# Side-chain changes in a minibinder against ribosomal RNA large subunit methyltransferase H

The starting design is a 63-residue helical minibinder that rests its second and third helices, and the loop between them, on ribosomal RNA large subunit methyltransferase H from Myxococcota. All structures and binding effects here are computed, not measured.

Target sequence: MKISLYVCGRLKERYLQAAEAEYLKRLRPYCKLEVAEFRSDAALLAAVPAQAHVYAFDERGDDLSSVEFSELLAWEEQHGGGAQVIAAIGGADGHSDALRARARKLLCFGRMTIAHRLVRILVLEQIYRGHRILRGEPYHRD

Starting binder: MSVREEFEEYLKSKNEIIRDIAVLALYALKRGYDGSALEDFVLLIAYNFDPKIYEVIKEIFKQ

Backbone model:
Amino acid sequence: MKISLYVCGRLKERYLQAAEAEYLKRLRPYCKLEVAEFRSDAALLAAVPAQAHVYAFDERGDDLSSVEFSELLAWEEQHGGGAQVIAAIGGADGHSDALRARARKLLCFGRMTIAHRLVRILVLEQIYRGHRILRGEPYHRD
Amino acid sequence: MSVREEFEEYLKSKNEIIRDIAVLALYALKRGYDGSALEDFVLLIAYNFDPKIYEVIKEIFKQ
């Protein structure tokens, strides 16, 4: 499947850039994954293809378990019709109402506010963990 | 000061790198991500930044 991270903002921290690069390397056997950075939430939204399936990471979203997230990945693989899956990650001010309305589902990492620069790392971990779960590989413990 | 007390101070640190290390570590712990790529990265970041912080995080992950 093709998964894109659409991120509002630039990753400036070298230690986070290194973590992102390693996740991209680890994900190669599981999916085609790209990261695109945008100057604003409006620019991010404007770049979303009409046929894409958007999942927006937002404080108001559902906090899925790793198993539930793996089921979301499986659903898109089985029923998504080959649509590009976009994980949309907002900037410091979050997502616009227009982007939230475009999203299939809003997701979060619990109720604690997490700095936007860290969200993309957590999304990558969840995608990697989700694929490991779907293949029955020993990584997830729950 | 205990390892747990030091870790809790890291979560409140004014230093962005220290806070990032601690937040990522806390997330890994809450999700049960033992032996994960996330834990490996947190330890690597901590080691390169401050070996004292690395030892605290390493001990936290043993819990």

Binder helix 2 runs from target Y15 and R117, across the hydrophobic L118, L122 and F109, to D63. The loop sits by target S66, E125 and R129, and helix 3 lies against target A19, E22 and Y23. Each mutant is built on the running best, initially this design, and every change is in the binder.

## L38H

L38 in helix 3 rests against target E125, and its backbone hydrogen-bonds to target Y23. Histidine here ranks worse. It touches target L122 and hydrogen-bonds to Q126, but the binder shifts and the Y23 bond disappears, a loss the new contacts apparently do not repay.

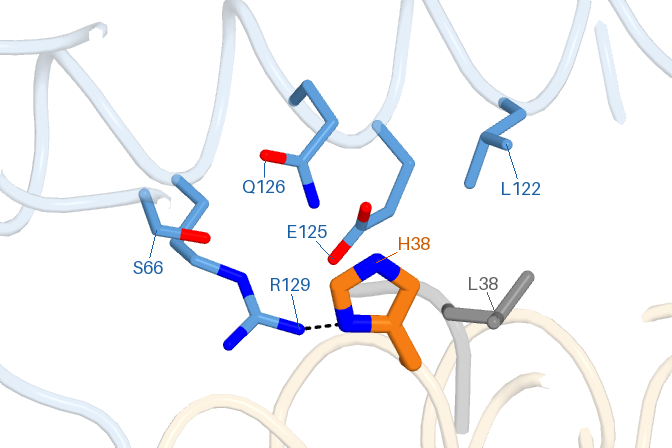
L38H near target L122, E125 and Q126, with the old binder overlaid on the new pose; the old side chain is gray, the new one orange and target residues blue. The close-ups each come from a single predicted structure, whose polar contacts are dashed; a bond that most other predictions lack is treated as absent in the text.

## Y33A and A37F

Loop residue Y33 hydrogen-bonds to target S66 and Q126 and lies against E125 and R129. Binder A37 touches target Y23 and R26, with a backbone bond to Y139. The pair is predicted to weaken binding. A33 hardly reaches the target, and although F37 meets target E22, Y23 and R26, binder L38 and F41 lose their Y23 contacts. Lost loop packing or crowding along helix 3 could be responsible.

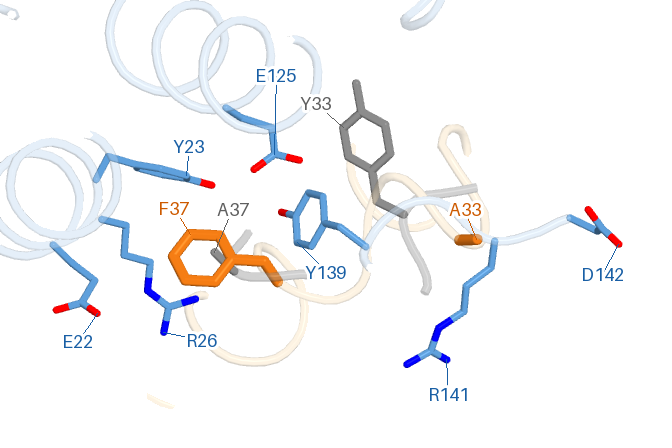
Y33A and A37F with target E22, Y23, R26, E125 and Y139.

## L38Y and F41L

This mutant replaces L38, beside target E125, and F41, which covers target A19, E22 and Y23. It ranks lower than the start. In a shifted pose, Y38 bonds to target Q126 and L41 meets target Y23, I121 and L122, while binder D20 loses its hydrogen bond to target Y15. The disturbance thus reaches helix 2, which may explain the cost.

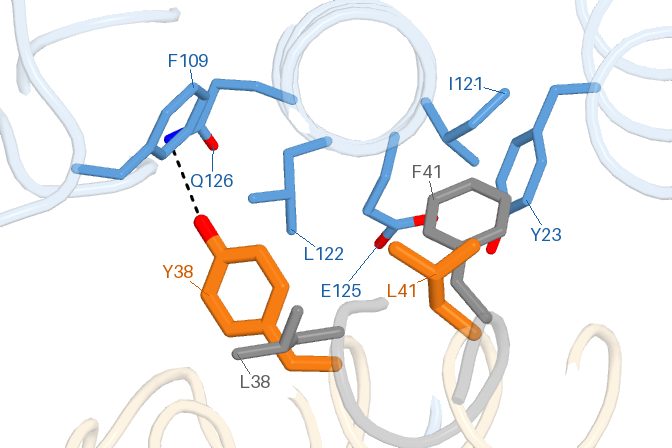
L38Y and F41L near target Y23, I121, L122 and Q126, with the old binder overlaid on the new pose.

## L24R

L24 in helix 2 sits against target L118 and L122. Arginine is predicted to be strongly deleterious. No reliable binding pose emerges, so there are no new contacts to interpret, but burying a charge among leucines is a likely problem.

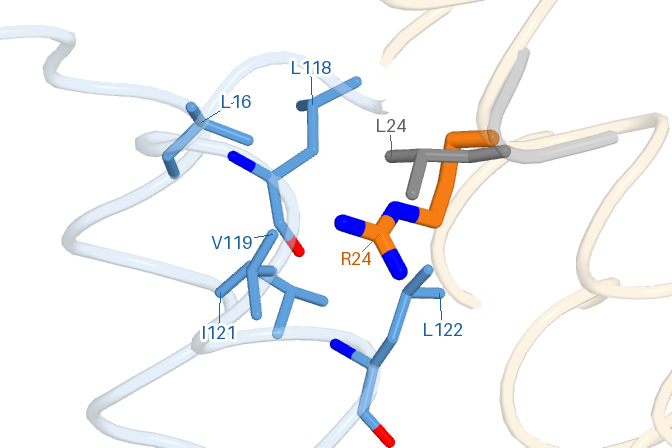
L24R placed on the earlier pose, beside target L118, I121 and L122.

## D20W

Binder D20 forms a salt bridge with target R117, hydrogen-bonds to Y15, and touches both Y15 and L118. The tryptophan mutant ranks worse. Its ring contacts target A115 and L118 as the binder moves, and this nonpolar packing seems a poor substitute for the polar bonds.

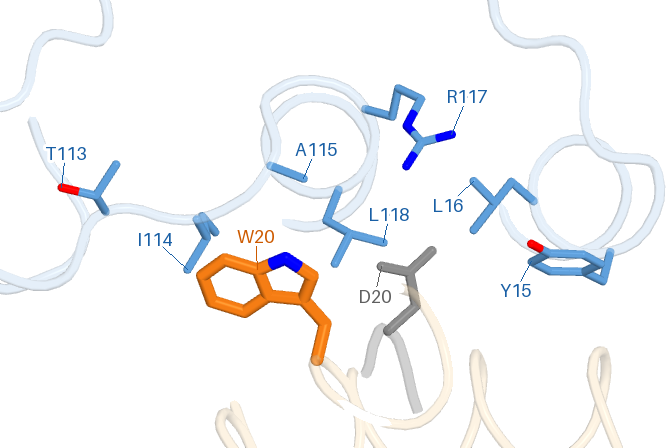
D20W with target Y15, A115, R117 and L118.

## Y33F

This change removes the hydroxyl from Y33, which bonds to target S66 and Q126. It is predicted to be neutral, and the start remains the running best. F33 loses those bonds but still lies against target E125 and R129, suggesting that the ring matters more than the hydroxyl.

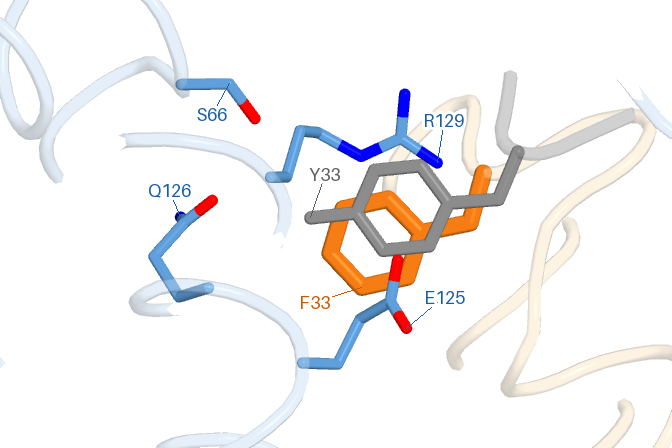
Y33F with target S66, E125, Q126 and R129.

## I17M and Y33W

Binder I17 touches target Y15, while Y33 occupies the site lined by target S66, E125, Q126 and R129. Together the changes are predicted to be beneficial, and both carry forward. M17 keeps the Y15 contact, W33 bonds to target S66 and covers E125 and R129, and binder Y27 gains target I114. The larger indole may fill the loop site better, though its effect cannot be separated from the methionine's.

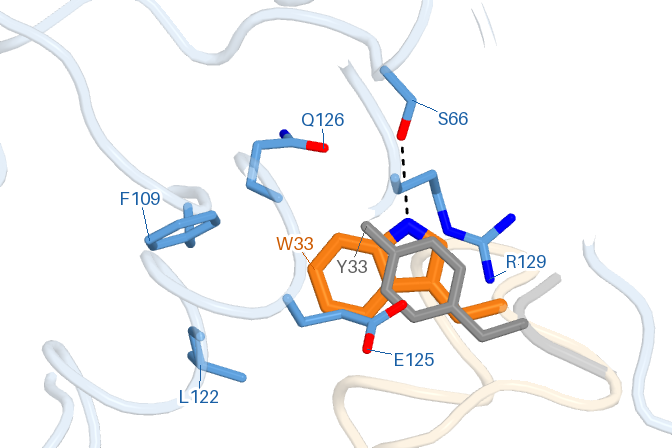
Y33W with target S66, F109, E125 and R129.

## W33N and G35D

Both changes fall in the loop, where W33 spans target S66, E125 and R129 and G35 only grazes target Y139 and H140. The mutant ranks below the running best. N33 retains just R129, D35 makes no firm contact, and binder R31 loses its bond to the target L64 backbone. Binder K30 gains a salt bridge to target D63, but perhaps this cannot offset losing the ring.

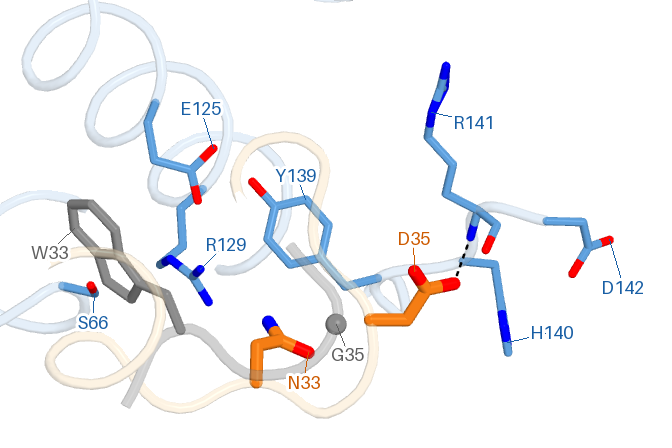
W33N and G35D with target S66, R129, Y139 and H140.

## L38W

In the running best, L38 rests on target E125 and bonds through its backbone to target Y23 and E125. Tryptophan ranks far worse. It reaches target L122 but loses both bonds, and binder A37 comes off target Y23. The indole is probably too bulky for helix 3 to seat as before.

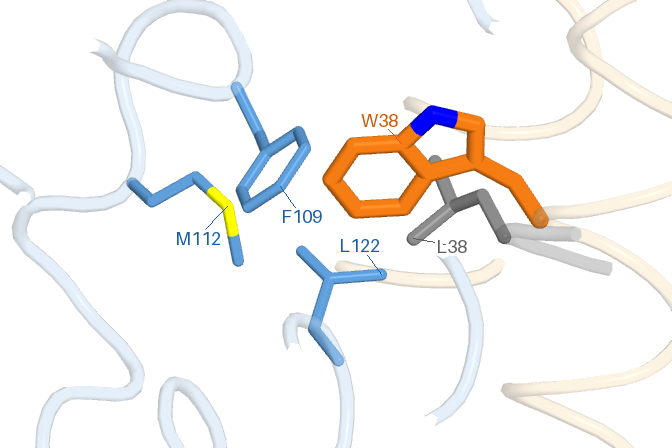
L38W near target F109, M112 and L122, with the old binder overlaid on the new pose.

## D20M

Here D20, the partner of target Y15 and R117, becomes a flexible nonpolar residue. The change is predicted to weaken binding greatly. M20 touches only target L118, the pose moves, and binder E16 stops packing against target R117. Taken with D20W, this suggests that the carboxylate positions this end of helix 2.

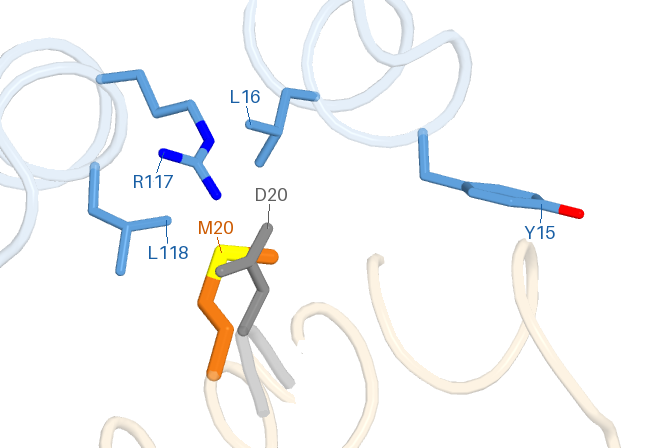
D20M with target Y15, L16, R117 and L118.

## Y27L and L38K

Binder Y27 lies across target F109, I114 and L122, and L38 sits by target Y23 and E125. This mutant ranks far lower. The binder adopts a different pose, with L27 on target M112 and K38 lacking a stable partner. The nearby glutamate does not deliver a salt bridge, and either change could have unseated the binder.

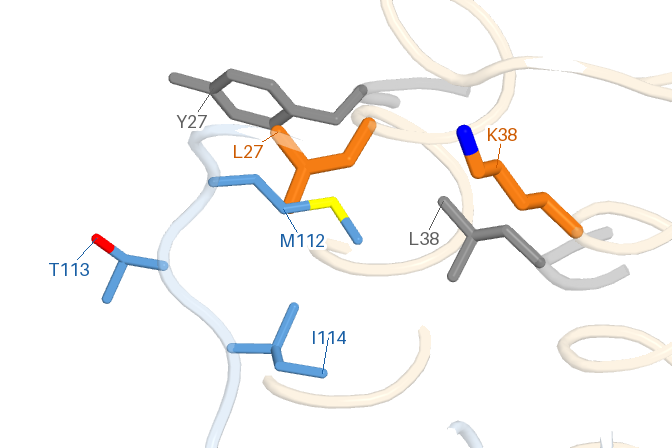
Y27L and L38K with target M112, T113 and I114, with the old binder overlaid on the new pose.

## M17L and R31K

M17 contacts target Y15, while R31 makes a salt bridge to target D63 and a hydrogen bond to the L64 backbone. The pair is predicted to be strongly deleterious. L17 still touches Y15, but K31 holds no lasting contact and binder W33 loses its bond to target S66. Lysine's shorter reach and lack of a guanidinium group are plausible causes, although R31K is not tested alone.

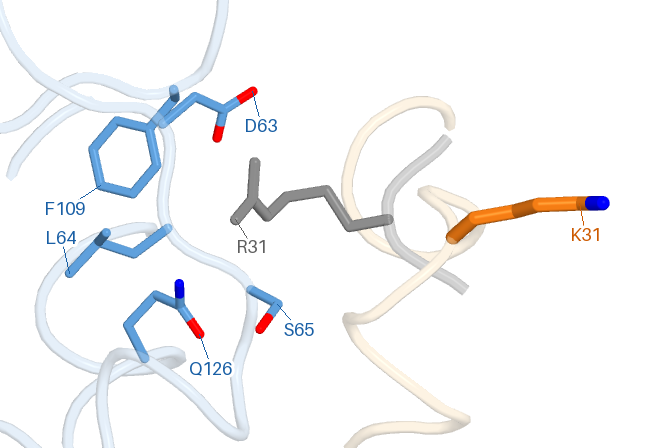
R31K with target D63, L64, S65 and F109.

## L38N

A smaller, polar side chain replaces the leucine lying against target E125. The result ranks much worse. N38 hydrogen-bonds to target R129 in a shifted pose, without the backbone bonds to target Y23 and E125. Excess bulk therefore seems not to be the only problem at this position, where leucine's shape and nonpolar character probably both count.

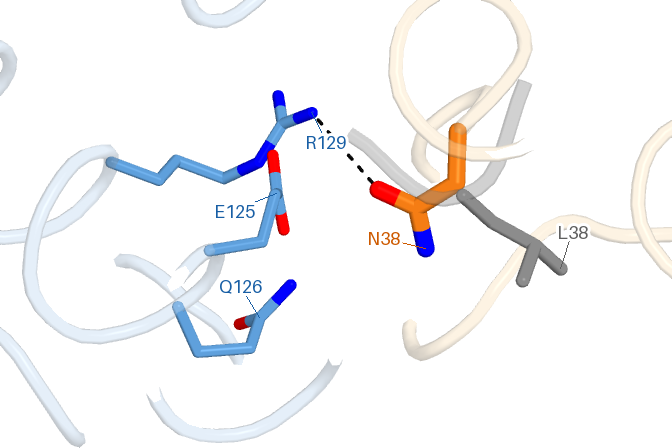
L38N near target E125, Q126 and R129, with the old binder overlaid on the new pose.

## A37G

A37 touches target Y23 and bonds through its backbone to target Y139. Removing its methyl group is predicted to weaken binding sharply. The binder moves, leaving G37 only brushing target E125, R129 and Y139. Lost packing and glycine's tendency to loosen a helix may both contribute.

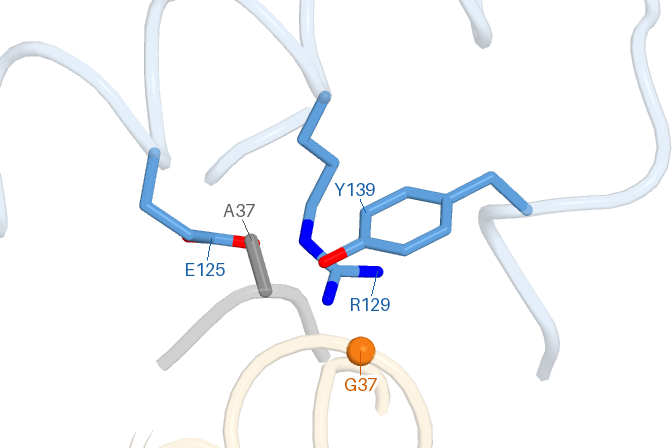
A37G near target E125, R129 and Y139, with the old binder overlaid on the new pose.

## V23T

Binder V23, in helix 2, contacts target L118. Threonine ranks higher and joins the running best. T23 touches target I114 as well as L118, and the pose shifts to bring binder E16 onto target Y15 and binder L44 onto target Y23, while binder W33 loses its bond to target S66. No hydrogen bond from the new hydroxyl to the target appears, so the contacts do not clearly explain the gain.

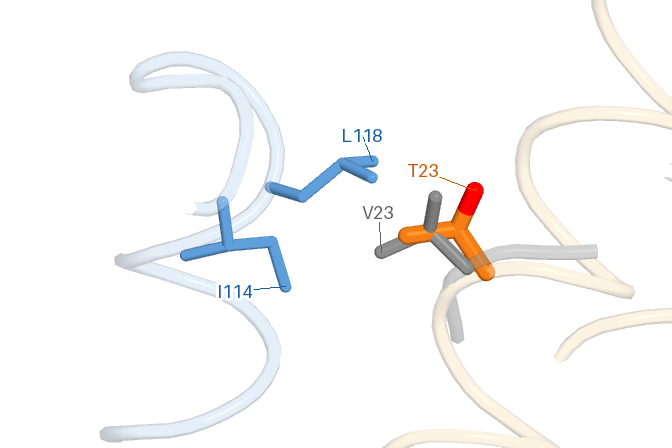
V23T with target I114 and L118.

## A37L and F41L

In this shifted pose, A37 only skims target R129 and Y139, and F41 rests on target E125. The two leucines are predicted to strengthen binding, and both are kept. The binder moves again: L37 fits against target E22, Y23, R26 and Y128, with a backbone bond to Y139, while L41 covers target A19, E22 and Y23. Fuller packing at position 37 is a likely reason, but neither change is isolated. F41L also appeared in a lower-ranking pair, so its value may depend on its neighbours.

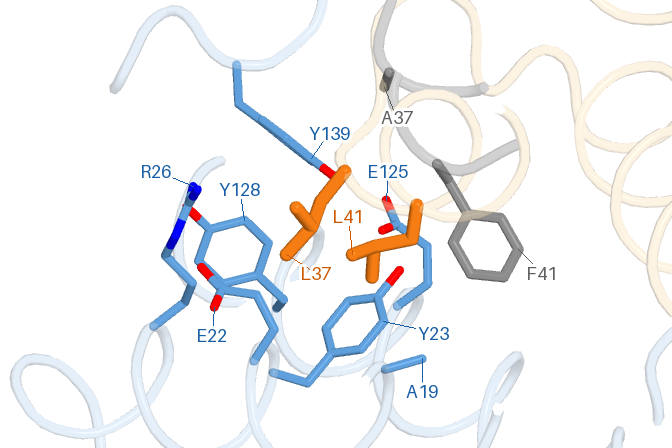
A37L and F41L near target A19, E22, Y23, R26 and Y128, with the old binder overlaid on the new pose.

## L38F

L38 still leans on target E125, with backbone bonds to target Y23 and E125. Phenylalanine ranks far lower. It adds target I121 and L122 and keeps the Y23 bond, but the E125 bond goes, and binder L24, W33 and L37 all lose contacts. The ring seems to gain its packing at its neighbours' expense.

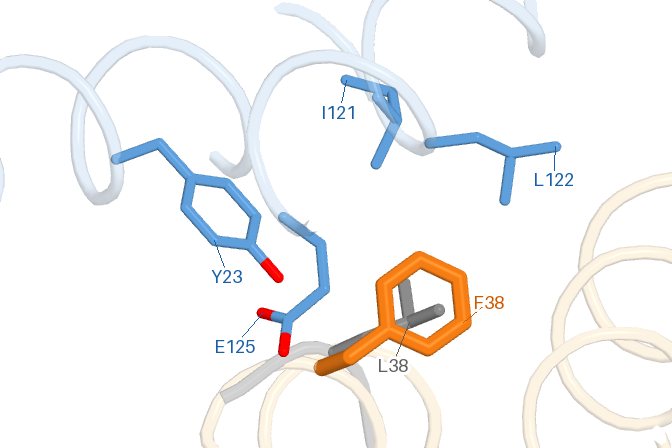
L38F with target Y23, I121, L122 and E125.

## M17I and L24V

M17, on target Y15, returns to isoleucine, and L24, on target L118 and I121, is shortened. The combination is predicted to be highly deleterious. I17 keeps Y15, whereas V24 reaches only L118. Valine may underfill the hydrophobic patch, though the reversion at position 17 could share the blame.

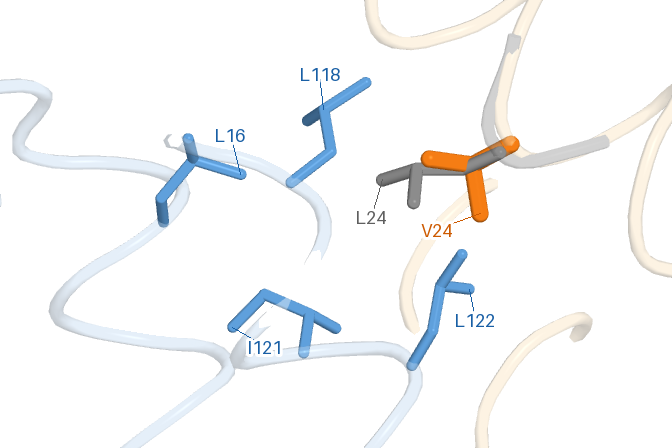
L24V with target L16, L118, I121 and L122.

## E9A

E9 lies in binder helix 1 and has no persistent contact with the target. Alanine ranks about the same and is not carried forward. It makes no contact either, as expected for a position away from the interface.

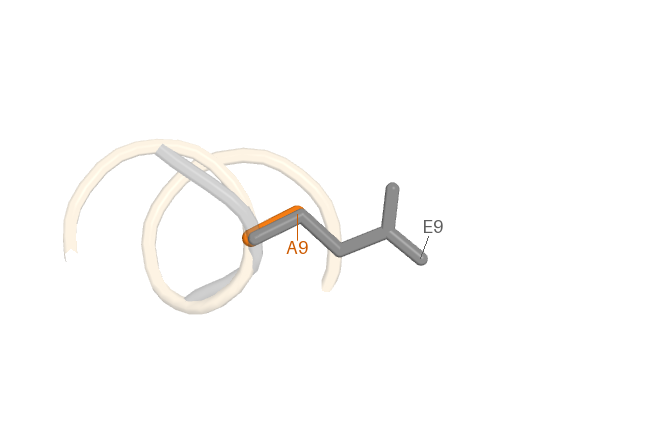
E9A, with no target residue near enough to draw.

## The resulting design

The best design overall is the A37L and F41L mutant, which also carries I17M, V23T and Y33W. It ranks far better than the start, and its interface is predicted with confidence.

Final binder: MSVREEFEEYLKSKNEMIRDIATLALYALKRGWDGSLLEDLVLLIAYNFDPKIYEVIKEIFKQ

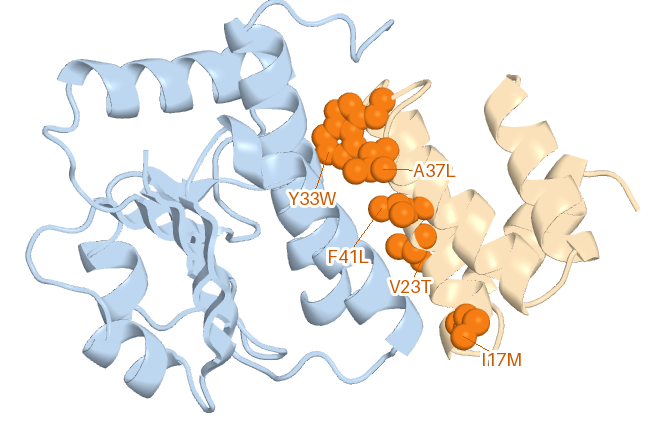
The final complex, with the target pale blue, the binder pale orange and the side chains that differ from the start as orange spheres.

## What this target wants from a binder

Along helix 2, the predictions favor a hydrophobic middle between charged anchors. Binder L24 and Y27 cover the target's patch of F109, I114, L118, I121 and L122. On one side, aspartate at 20 pairs with target Y15 and R117, and on the other, arginine at 31 reaches target D63 and L64. Threonine is preferred to valine at 23, while support for methionine at 17, tyrosine at 27 and arginine at 31 comes only from paired changes.

In the loop, they favor an aromatic ring at 33 against target E125 and R129, with tryptophan in the best design. On helix 3, they favor leucines at 37 and 41 together, facing target E22 and Y23, and leucine at 38, where every mutant with a replacement ranks lower.

The changes to avoid, by these predictions, are a nonpolar residue at 20, a positive charge at 24, glycine at 37, and aromatic or polar residues at 38. Shorter side chains at 24, 31 and 33 also look risky. New contacts at one position deserve caution whenever they cost the binder its existing anchors.